Biochemist: What are we starting with, and how does it sit? The target is a cold-shock domain (CSD) protein: MVLKLVTGTVKWFNSRKGFGFINSEDGTDVFVHFSALAGGDDEYKTLNENDKVEFEVTEGEKGPQASNVVVTEKAPPSFNSYNRGGGGGGGGRRNRY

The starting nanobody is: QVQLVETGGGLVQPGGSLRLSCTASGYTPEYYMMNWVRQAPGKGLEWLSGIFGWSGSTYYVDSVKGRFTISRDNAKNTLYLQMNSLQPDDTAVYFCARFDFSPSSPNVTEYWGQGTQVTVSS

Predicted structure:
Amino acid sequence: MVLKLVTGTVKWFNSRKGFGFINSEDGTDVFVHFSALAGGDDEYKTLNENDKVEFEVTEGEKGPQASNVVVTEKAPPSFNSYNRGGGGGGGGRRNRY
Amino acid sequence: QVQLVETGGGLVQPGGSLRLSCTASGYTPEYYMMNWVRQAPGKGLEWLSGIFGWSGSTYYVDSVKGRFTISRDNAKNTLYLQMNSLQPDDTAVYFCARFDFSPSSPNVTEYWGQGTQVTVSS
Repeated sequence: MVLKLVTGTVKWFNSRKGFGFINSEDGTDVFVHFSALAGGDDEYKTLNENDKVEFEVTEGEKGPQASNVVVTEKAPPSFNSYNRGGGGGGGGRRNRY
Repeated sequence: QVQLVETGGGLVQPGGSLRLSCTASGYTPEYYMMNWVRQAPGKGLEWLSGIFGWSGSTYYVDSVKGRFTISRDNAKNTLYLQMNSLQPDDTAVYFCARFDFSPSSPNVTEYWGQGTQVTVSS
């Protein structure tokens, strides 16, 4: 497993399903699952469109995926209001569906 | 058209094992997650486990870790759930679900099977 420390910007994150994509500094799309977000099991774990993040990249079967994701700068309020309430979602809860 | 069909349910004694299968037909997108979800009598849906099609990464709810194993056979387009150490509380209808997505859109399209009954009783 090869770990790469990179920065990127959250492209989208579906808080109900708990996954999304980060556009990394080299322009590639990197998959992120909520379990890769830094923090304890009791902490609220989500990402919002345009959050800036630092993370490690691991190589999956068909492409890179993120681990140890840390939000370094939260996005300001945006014109994409459908993402503004993005406090939902979360790890492993059975009512995510 | 995408279809998911679950098989392998049945009646088993406490402590027993079952392997569920889910065969997918139709097109397969570049990005998707396969999932097992169950619904116990009179209860809501409970997500159990998932596997991402491109990466092969697997995830489990804590209550089944160590007892249930998700796996797949891409040549047969089939998803599996190996269930060990089954207890009466595991009695439920078990559903296979596929969530299709892409890097370019936050929208997730869901496909669900009809479910297969698992009953754990003495």

Structural biologist: The model cannot place it reliably on the target. All structures here are computed, so every effect on binding is a prediction, not a measurement. Numbering runs sequentially along each chain, and residues are the nanobody's unless we call them the target's.

Biochemist: Take P106S in CDR3, where the proline has no assignable contacts. What happens?

Structural biologist: Predicted binding is reduced. This variant cannot be placed either, so contacts offer no explanation.

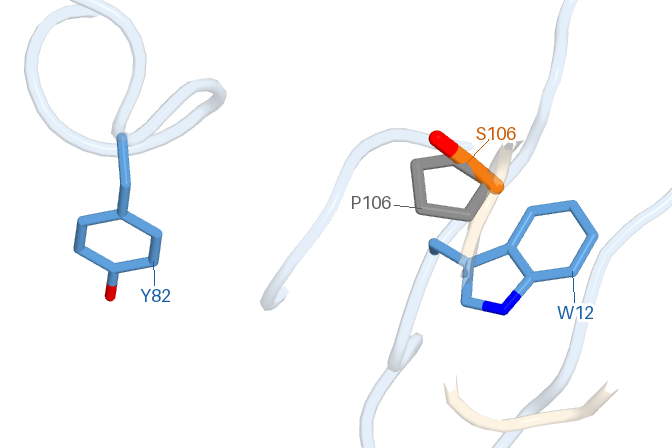
P106S near target W12 and Y82, with the old side chain gray, the new one orange and target residues blue. In every panel, a dashed line is a polar contact in that particular model; the text counts only contacts that most of the models share.

Biochemist: And F101H with E110L, two CDR3 positions whose partners are also unknown?

Structural biologist: The pair is predicted to bind worse. The pose stays uncertain, and neither swap can be singled out.

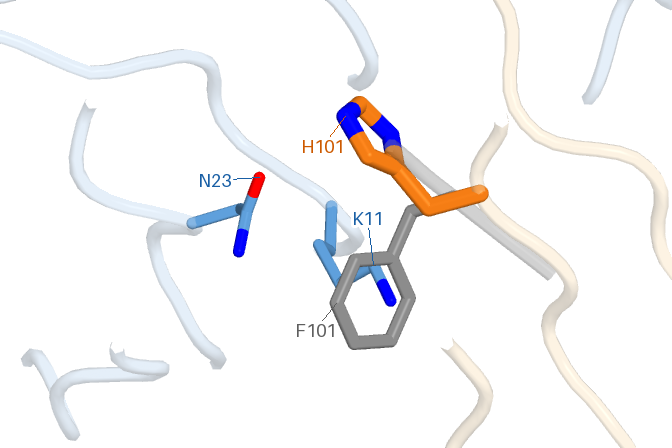
F101H near target K11 and N23, with the old binder overlaid on the new pose.

Biochemist: What about S102T, at another CDR3 residue without defined contacts?

Structural biologist: Predicted binding is essentially unchanged, so we keep the start. T102 grazes target W12 and F21.

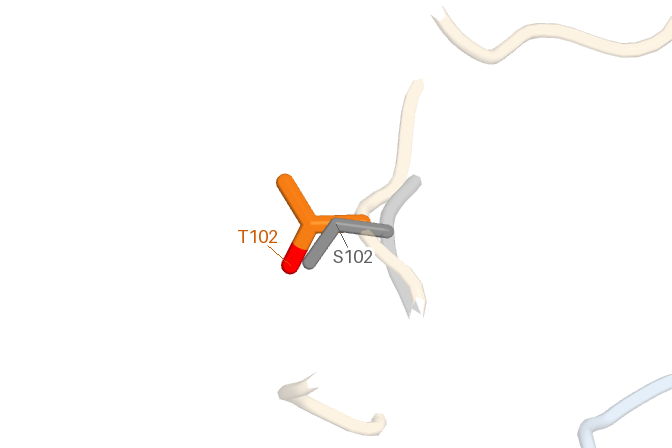
S102T, with no target residue near enough to draw.

Biochemist: Suppose we combine Y59G in CDR2 with F101S and P106L, still with no starting contacts to go on?

Structural biologist: That variant is less likely to bind, by the model. Removing two aromatic rings may cost binding surface, but no reliable pose confirms it.

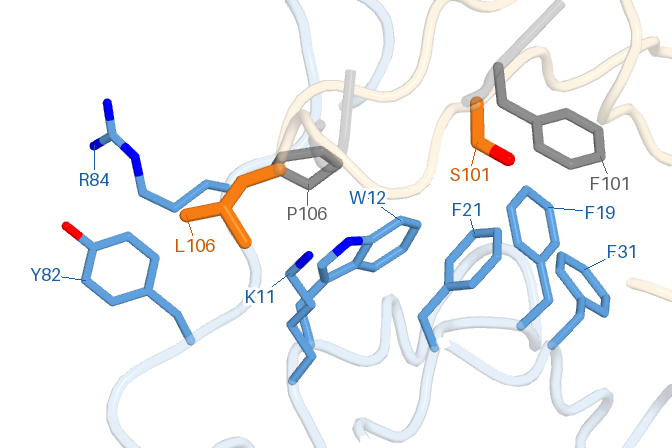
F101S and P106L amid target residues including W12, F19, F21 and F31.

Biochemist: Back at the unplaced S102, what does S102L do?

Structural biologist: It is predicted to strengthen binding greatly, and this variant becomes the incumbent. The nanobody now has a defined pose, with CDR3 against the target's aromatic strands. L102 only brushes target W12 and F21, as threonine does, so its contacts don't explain the gain.

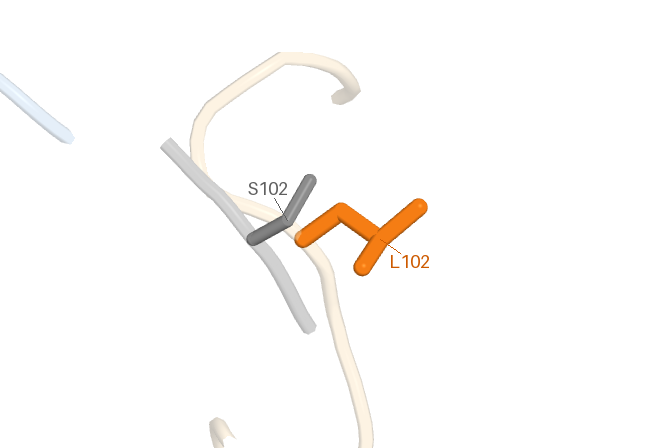
S102L, with no target residue within drawing range.

Biochemist: In that pose, F101 rests against target W12, F19, F21 and F31. How does F101T fare?

Structural biologist: Predicted binding is sharply reduced, and the pose becomes uncertain. Threonine is probably too small and polar to cover that aromatic patch.

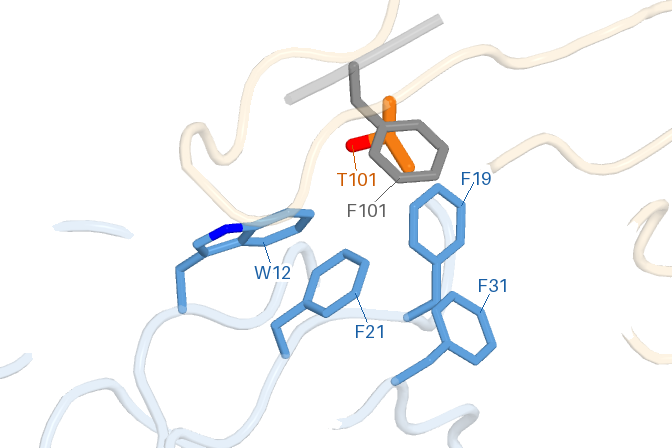
F101T with target W12, F19, F21 and F31.

Biochemist: F99, also in CDR3, lies against target K17, F19 and Y97. What about F99I?

Structural biologist: It is predicted to bind far worse, with no dependable pose. Isoleucine is still hydrophobic, which suggests that the flat ring's shape or reach matters.

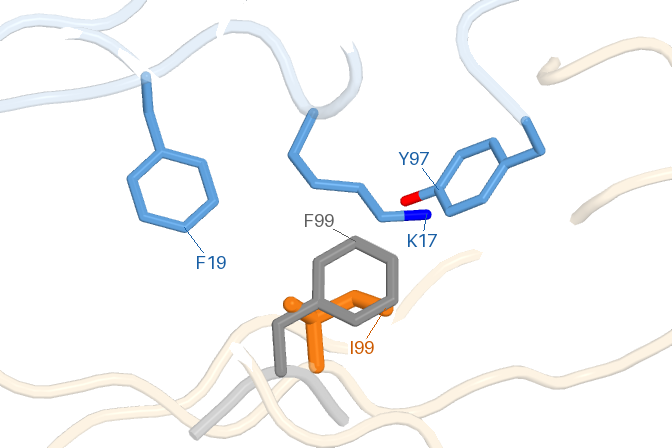
F99I with target K17, F19 and Y97.

Biochemist: What if F99E comes with Y31L and S57H? Y31 in CDR1 grazes target F21, and S57 in CDR2 hydrogen-bonds to target Q65.

Structural biologist: By the model, binding is much less likely, and the placement is lost. A charge in place of the F99 ring could be enough, though the other swaps may contribute.

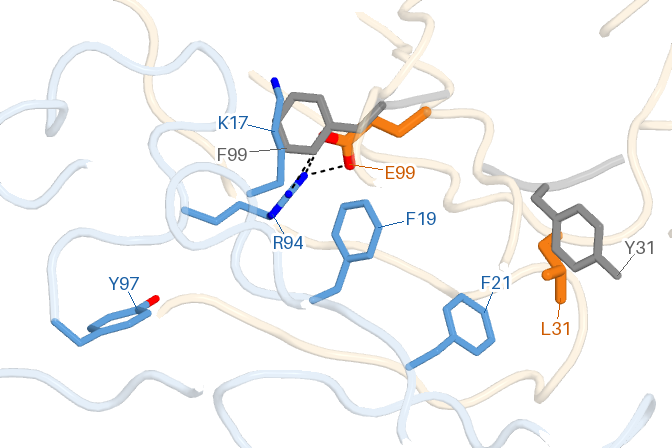
F99E and Y31L with target K17, F19, F21, R94 and Y97.

Biochemist: Consider F52I, Y59S and S104M. In CDR2, F52 meets target F31, and Y59 meets target F31 and H33. S104 in CDR3 skims target K11 and W12.

Structural biologist: Together they are predicted to weaken binding greatly, leaving no clear pose. Taking two rings away from target F31 is a plausible cause, but no swap is isolated.

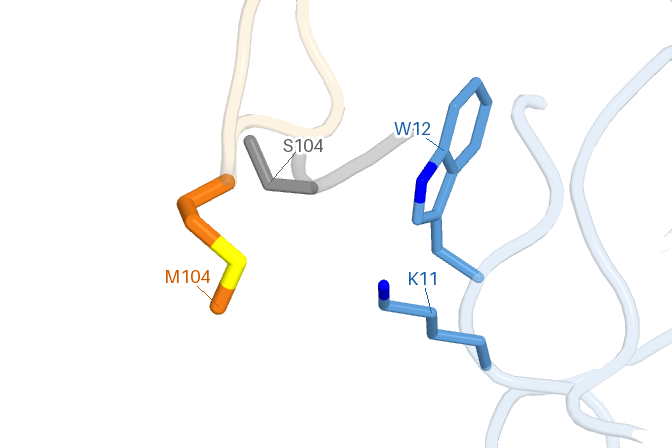
S104M near target K11 and W12, with the variant overlaid on the earlier pose.

Biochemist: How about M33L, S57G and L102T? M33 in CDR1 contacts target F31 and H33, S57 bonds to target Q65, and L102 brushes target W12 and F21.

Structural biologist: Predicted binding is improved, and all three carry forward in the new incumbent. L33 sits against target F19, G57 only grazes target Q65, and T102 keeps the light contacts, while F101 loses target W12. Leucine at 33 may suit the aromatic surface better, but the credit belongs to the set.

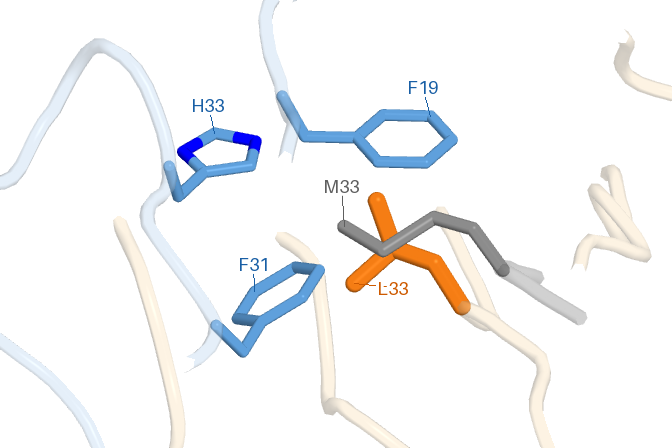
M33L with target F19, F31 and H33.

Biochemist: From there, what do Y31F, G57N and Y59D do? Y31 and G57 lightly touch target F21 and Q65 respectively, and Y59 leans on target F31 and H33.

Structural biologist: The variant is predicted to bind worse. The nanobody's F31 has no steady partner, N57 skims target T58, G63 and Q65, and D59 hydrogen-bonds to target S35. Losing the Y59 ring may outweigh both that bond and relief from repulsion between D62 and target D41.

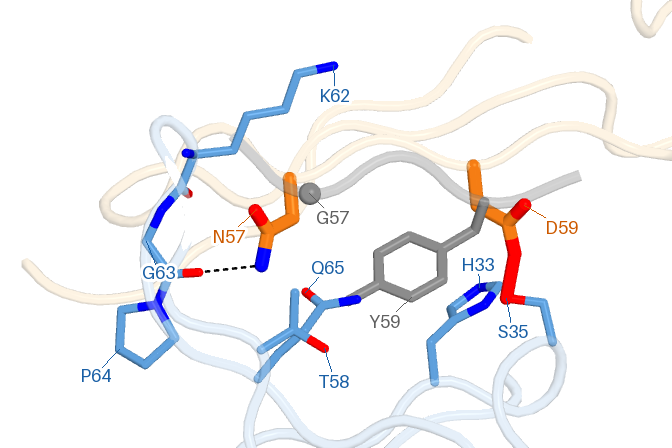
Y59D and G57N with target residues including H33, S35, T58, G63 and Q65.

Biochemist: And T58N, S105Y and P106R? T58 in CDR2 grazes target Q65, and S105 grazes target W12. P106 rests on that tryptophan and makes a backbone hydrogen bond with target N14.

Structural biologist: Predicted binding falls steeply, and no pose is reliable. Bulky replacements and the loss of proline's rigidity may disturb CDR3, though the swaps' effects cannot be separated.

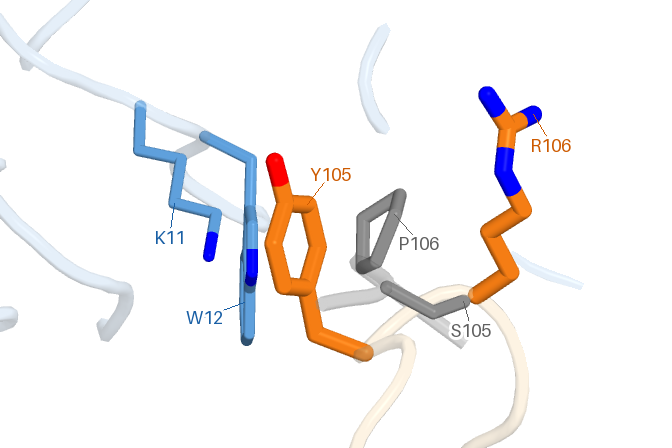
P106R and S105Y near target K11 and W12, with the variant overlaid on the earlier pose.

Biochemist: S55 in CDR2 hydrogen-bonds to target E61, backbone to backbone. What does S55G do?

Structural biologist: Predicted binding is about the same, so the incumbent stays. G55 only skims target E61, and framework W47 loses target S35. F52 and the G57 backbone both gain contact with target Q65, perhaps compensating.

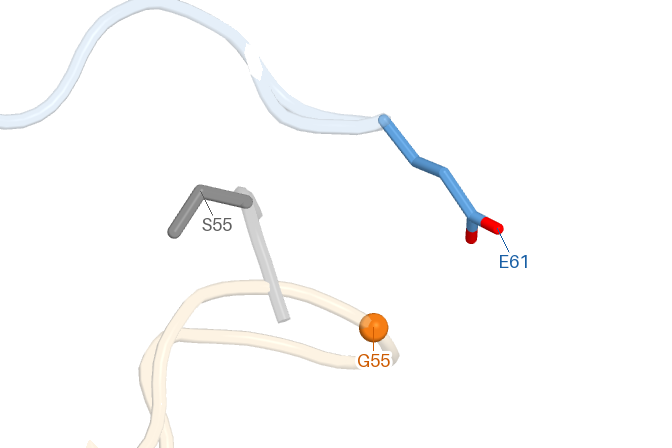
S55G near target E61, with the old binder overlaid on the new pose.

Biochemist: What about G57N alone, where glycine just reaches target Q65?

Structural biologist: The model finds it about as likely to bind, and it isn't kept. N57 settles against target Q65, while P103 loses target D29. This points to Y59D or Y31F as the likelier problem in the earlier trio.

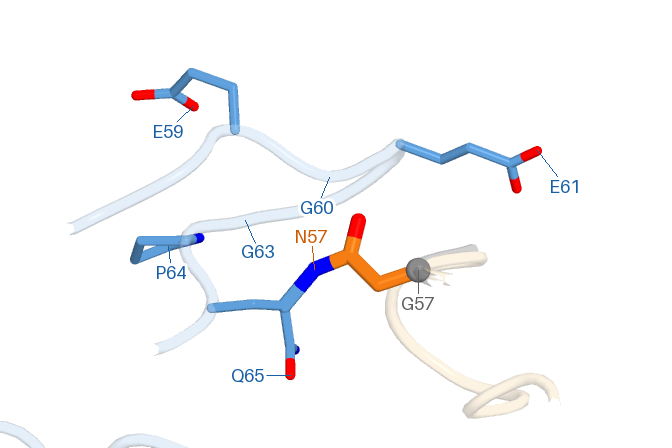
G57N with target residues including E61, G63, P64 and Q65.

Biochemist: And F52Y, adding a hydroxyl to a ring that meets target F31?

Structural biologist: Predicted binding hardly moves, and the incumbent stands. Y52 keeps that contact and F101 regains target W12, so the hydroxyl seems merely tolerated.

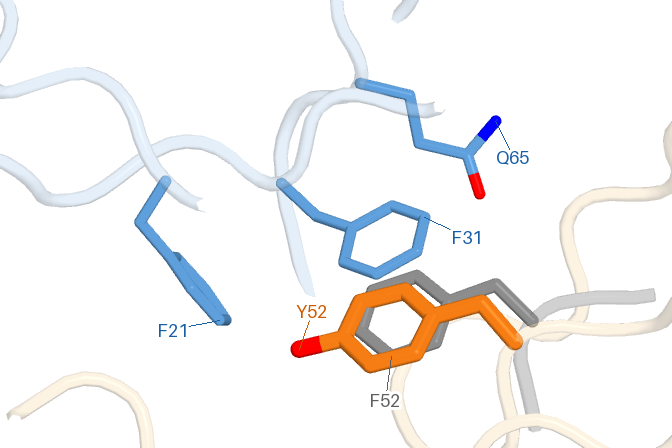
F52Y with target F21, F31 and Q65.

Biochemist: What of F99V with S105V? F99 contacts target K17, F19 and Y97, and S105 brushes target W12.

Structural biologist: That variant is predicted to bind far worse. V99 keeps target F19 and Y97 but loses target K17, while V105 still brushes the tryptophan. Y31, L33 and F52 gain contacts, but framework L45 loses target Y97, and W47 loses target H33 and F34. As with F99I, the missing ring is the likely cause.

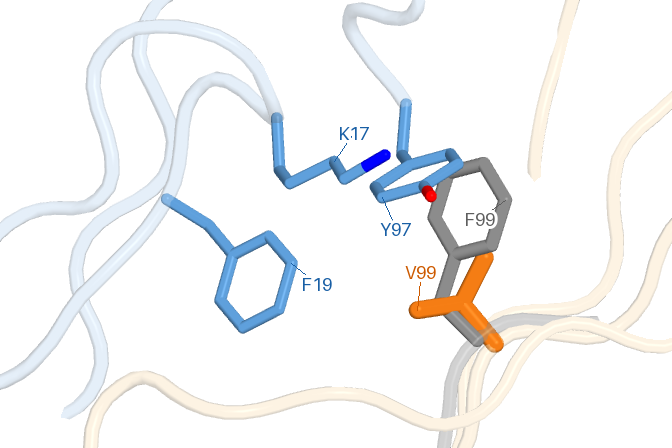
F99V with target K17, F19 and Y97.

Biochemist: Within CDR2, how do F52L, W54Y and G57A fare? F52 meets target F31, W54 lies on target K62 and G63, and G57 grazes target Q65.

Structural biologist: Predicted binding is roughly unchanged, so the incumbent remains. L52 and A57 keep the old contacts, while Y54 instead brushes target F21 and F31. Position 52 apparently doesn't need a ring.

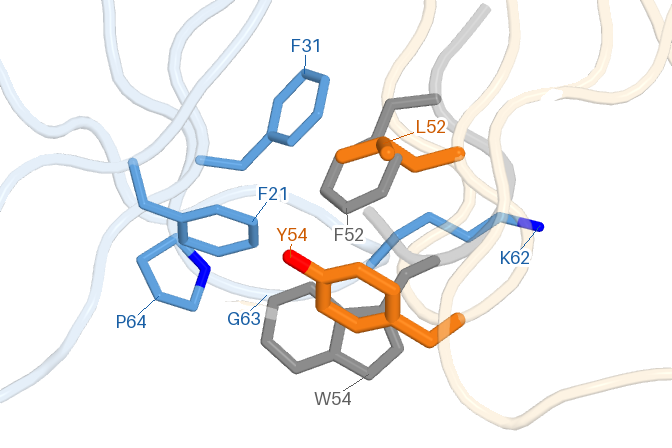
F52L and W54Y with target F21, F31, K62, G63 and P64.

Biochemist: And F52L, at that same contact, with P103L? P103 in CDR3 touches target F21 and D29 and has backbone hydrogen bonds with target K11 and W12.

Structural biologist: The pair is predicted to strengthen binding, giving a new incumbent. L52 still meets target F31, and L103 keeps everything except target D29. W54 now rests on target F21 and F31, and T58 gains a backbone hydrogen bond with target Q65. The loops may cover the aromatic patch better, though neither swap appears alone.

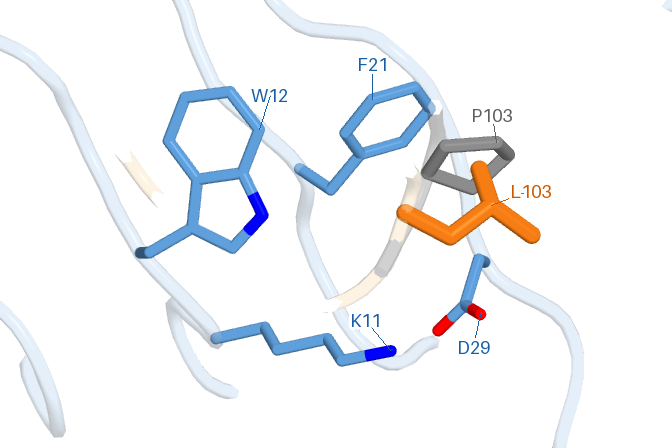
P103L with target K11, W12, F21 and D29.

Biochemist: Which design comes out best overall?

Structural biologist: That one, which carries M33L, F52L, S57G, S102T and P103L relative to the start. It is predicted to bind far better than the start, with moderate confidence in its interface. Its sequence is: QVQLVETGGGLVQPGGSLRLSCTASGYTPEYYLMNWVRQAPGKGLEWLSGILGWSGGTYYVDSVKGRFTISRDNAKNTLYLQMNSLQPDDTAVYFCARFDFTLSSPNVTEYWGQGTQVTVSS

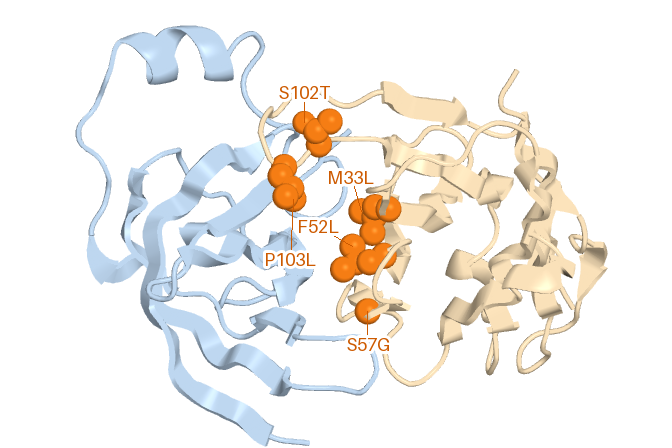
The whole final complex, with the target pale blue, the binder pale orange and side chains that differ from the start as orange spheres.

Biochemist: So what does this target want from a binder?

Structural biologist: The predictions favor hydrophobic cover for target W12, F19, F21 and F31. The clearest preferences are for phenylalanine at 101, spanning that patch, and at 99, against target K17, F19 and Y97. Around them, the favored design has leucines at 33, 52 and 103, aromatic W54 and Y59, and proline at 106, though that evidence comes mostly from combined swaps.

Framework V37, L45 and W47 surround target Y97. Polar contacts include backbone hydrogen bonds from 58, 103 and 106 and a salt bridge from E110 to target K17. Positions 55 and 57 look tolerant, while the contacts at 102 leave its preference unexplained. The predictions argue against replacing the rings at 99 and 101, and more tentatively against small or charged residues at 59 or giving up P106.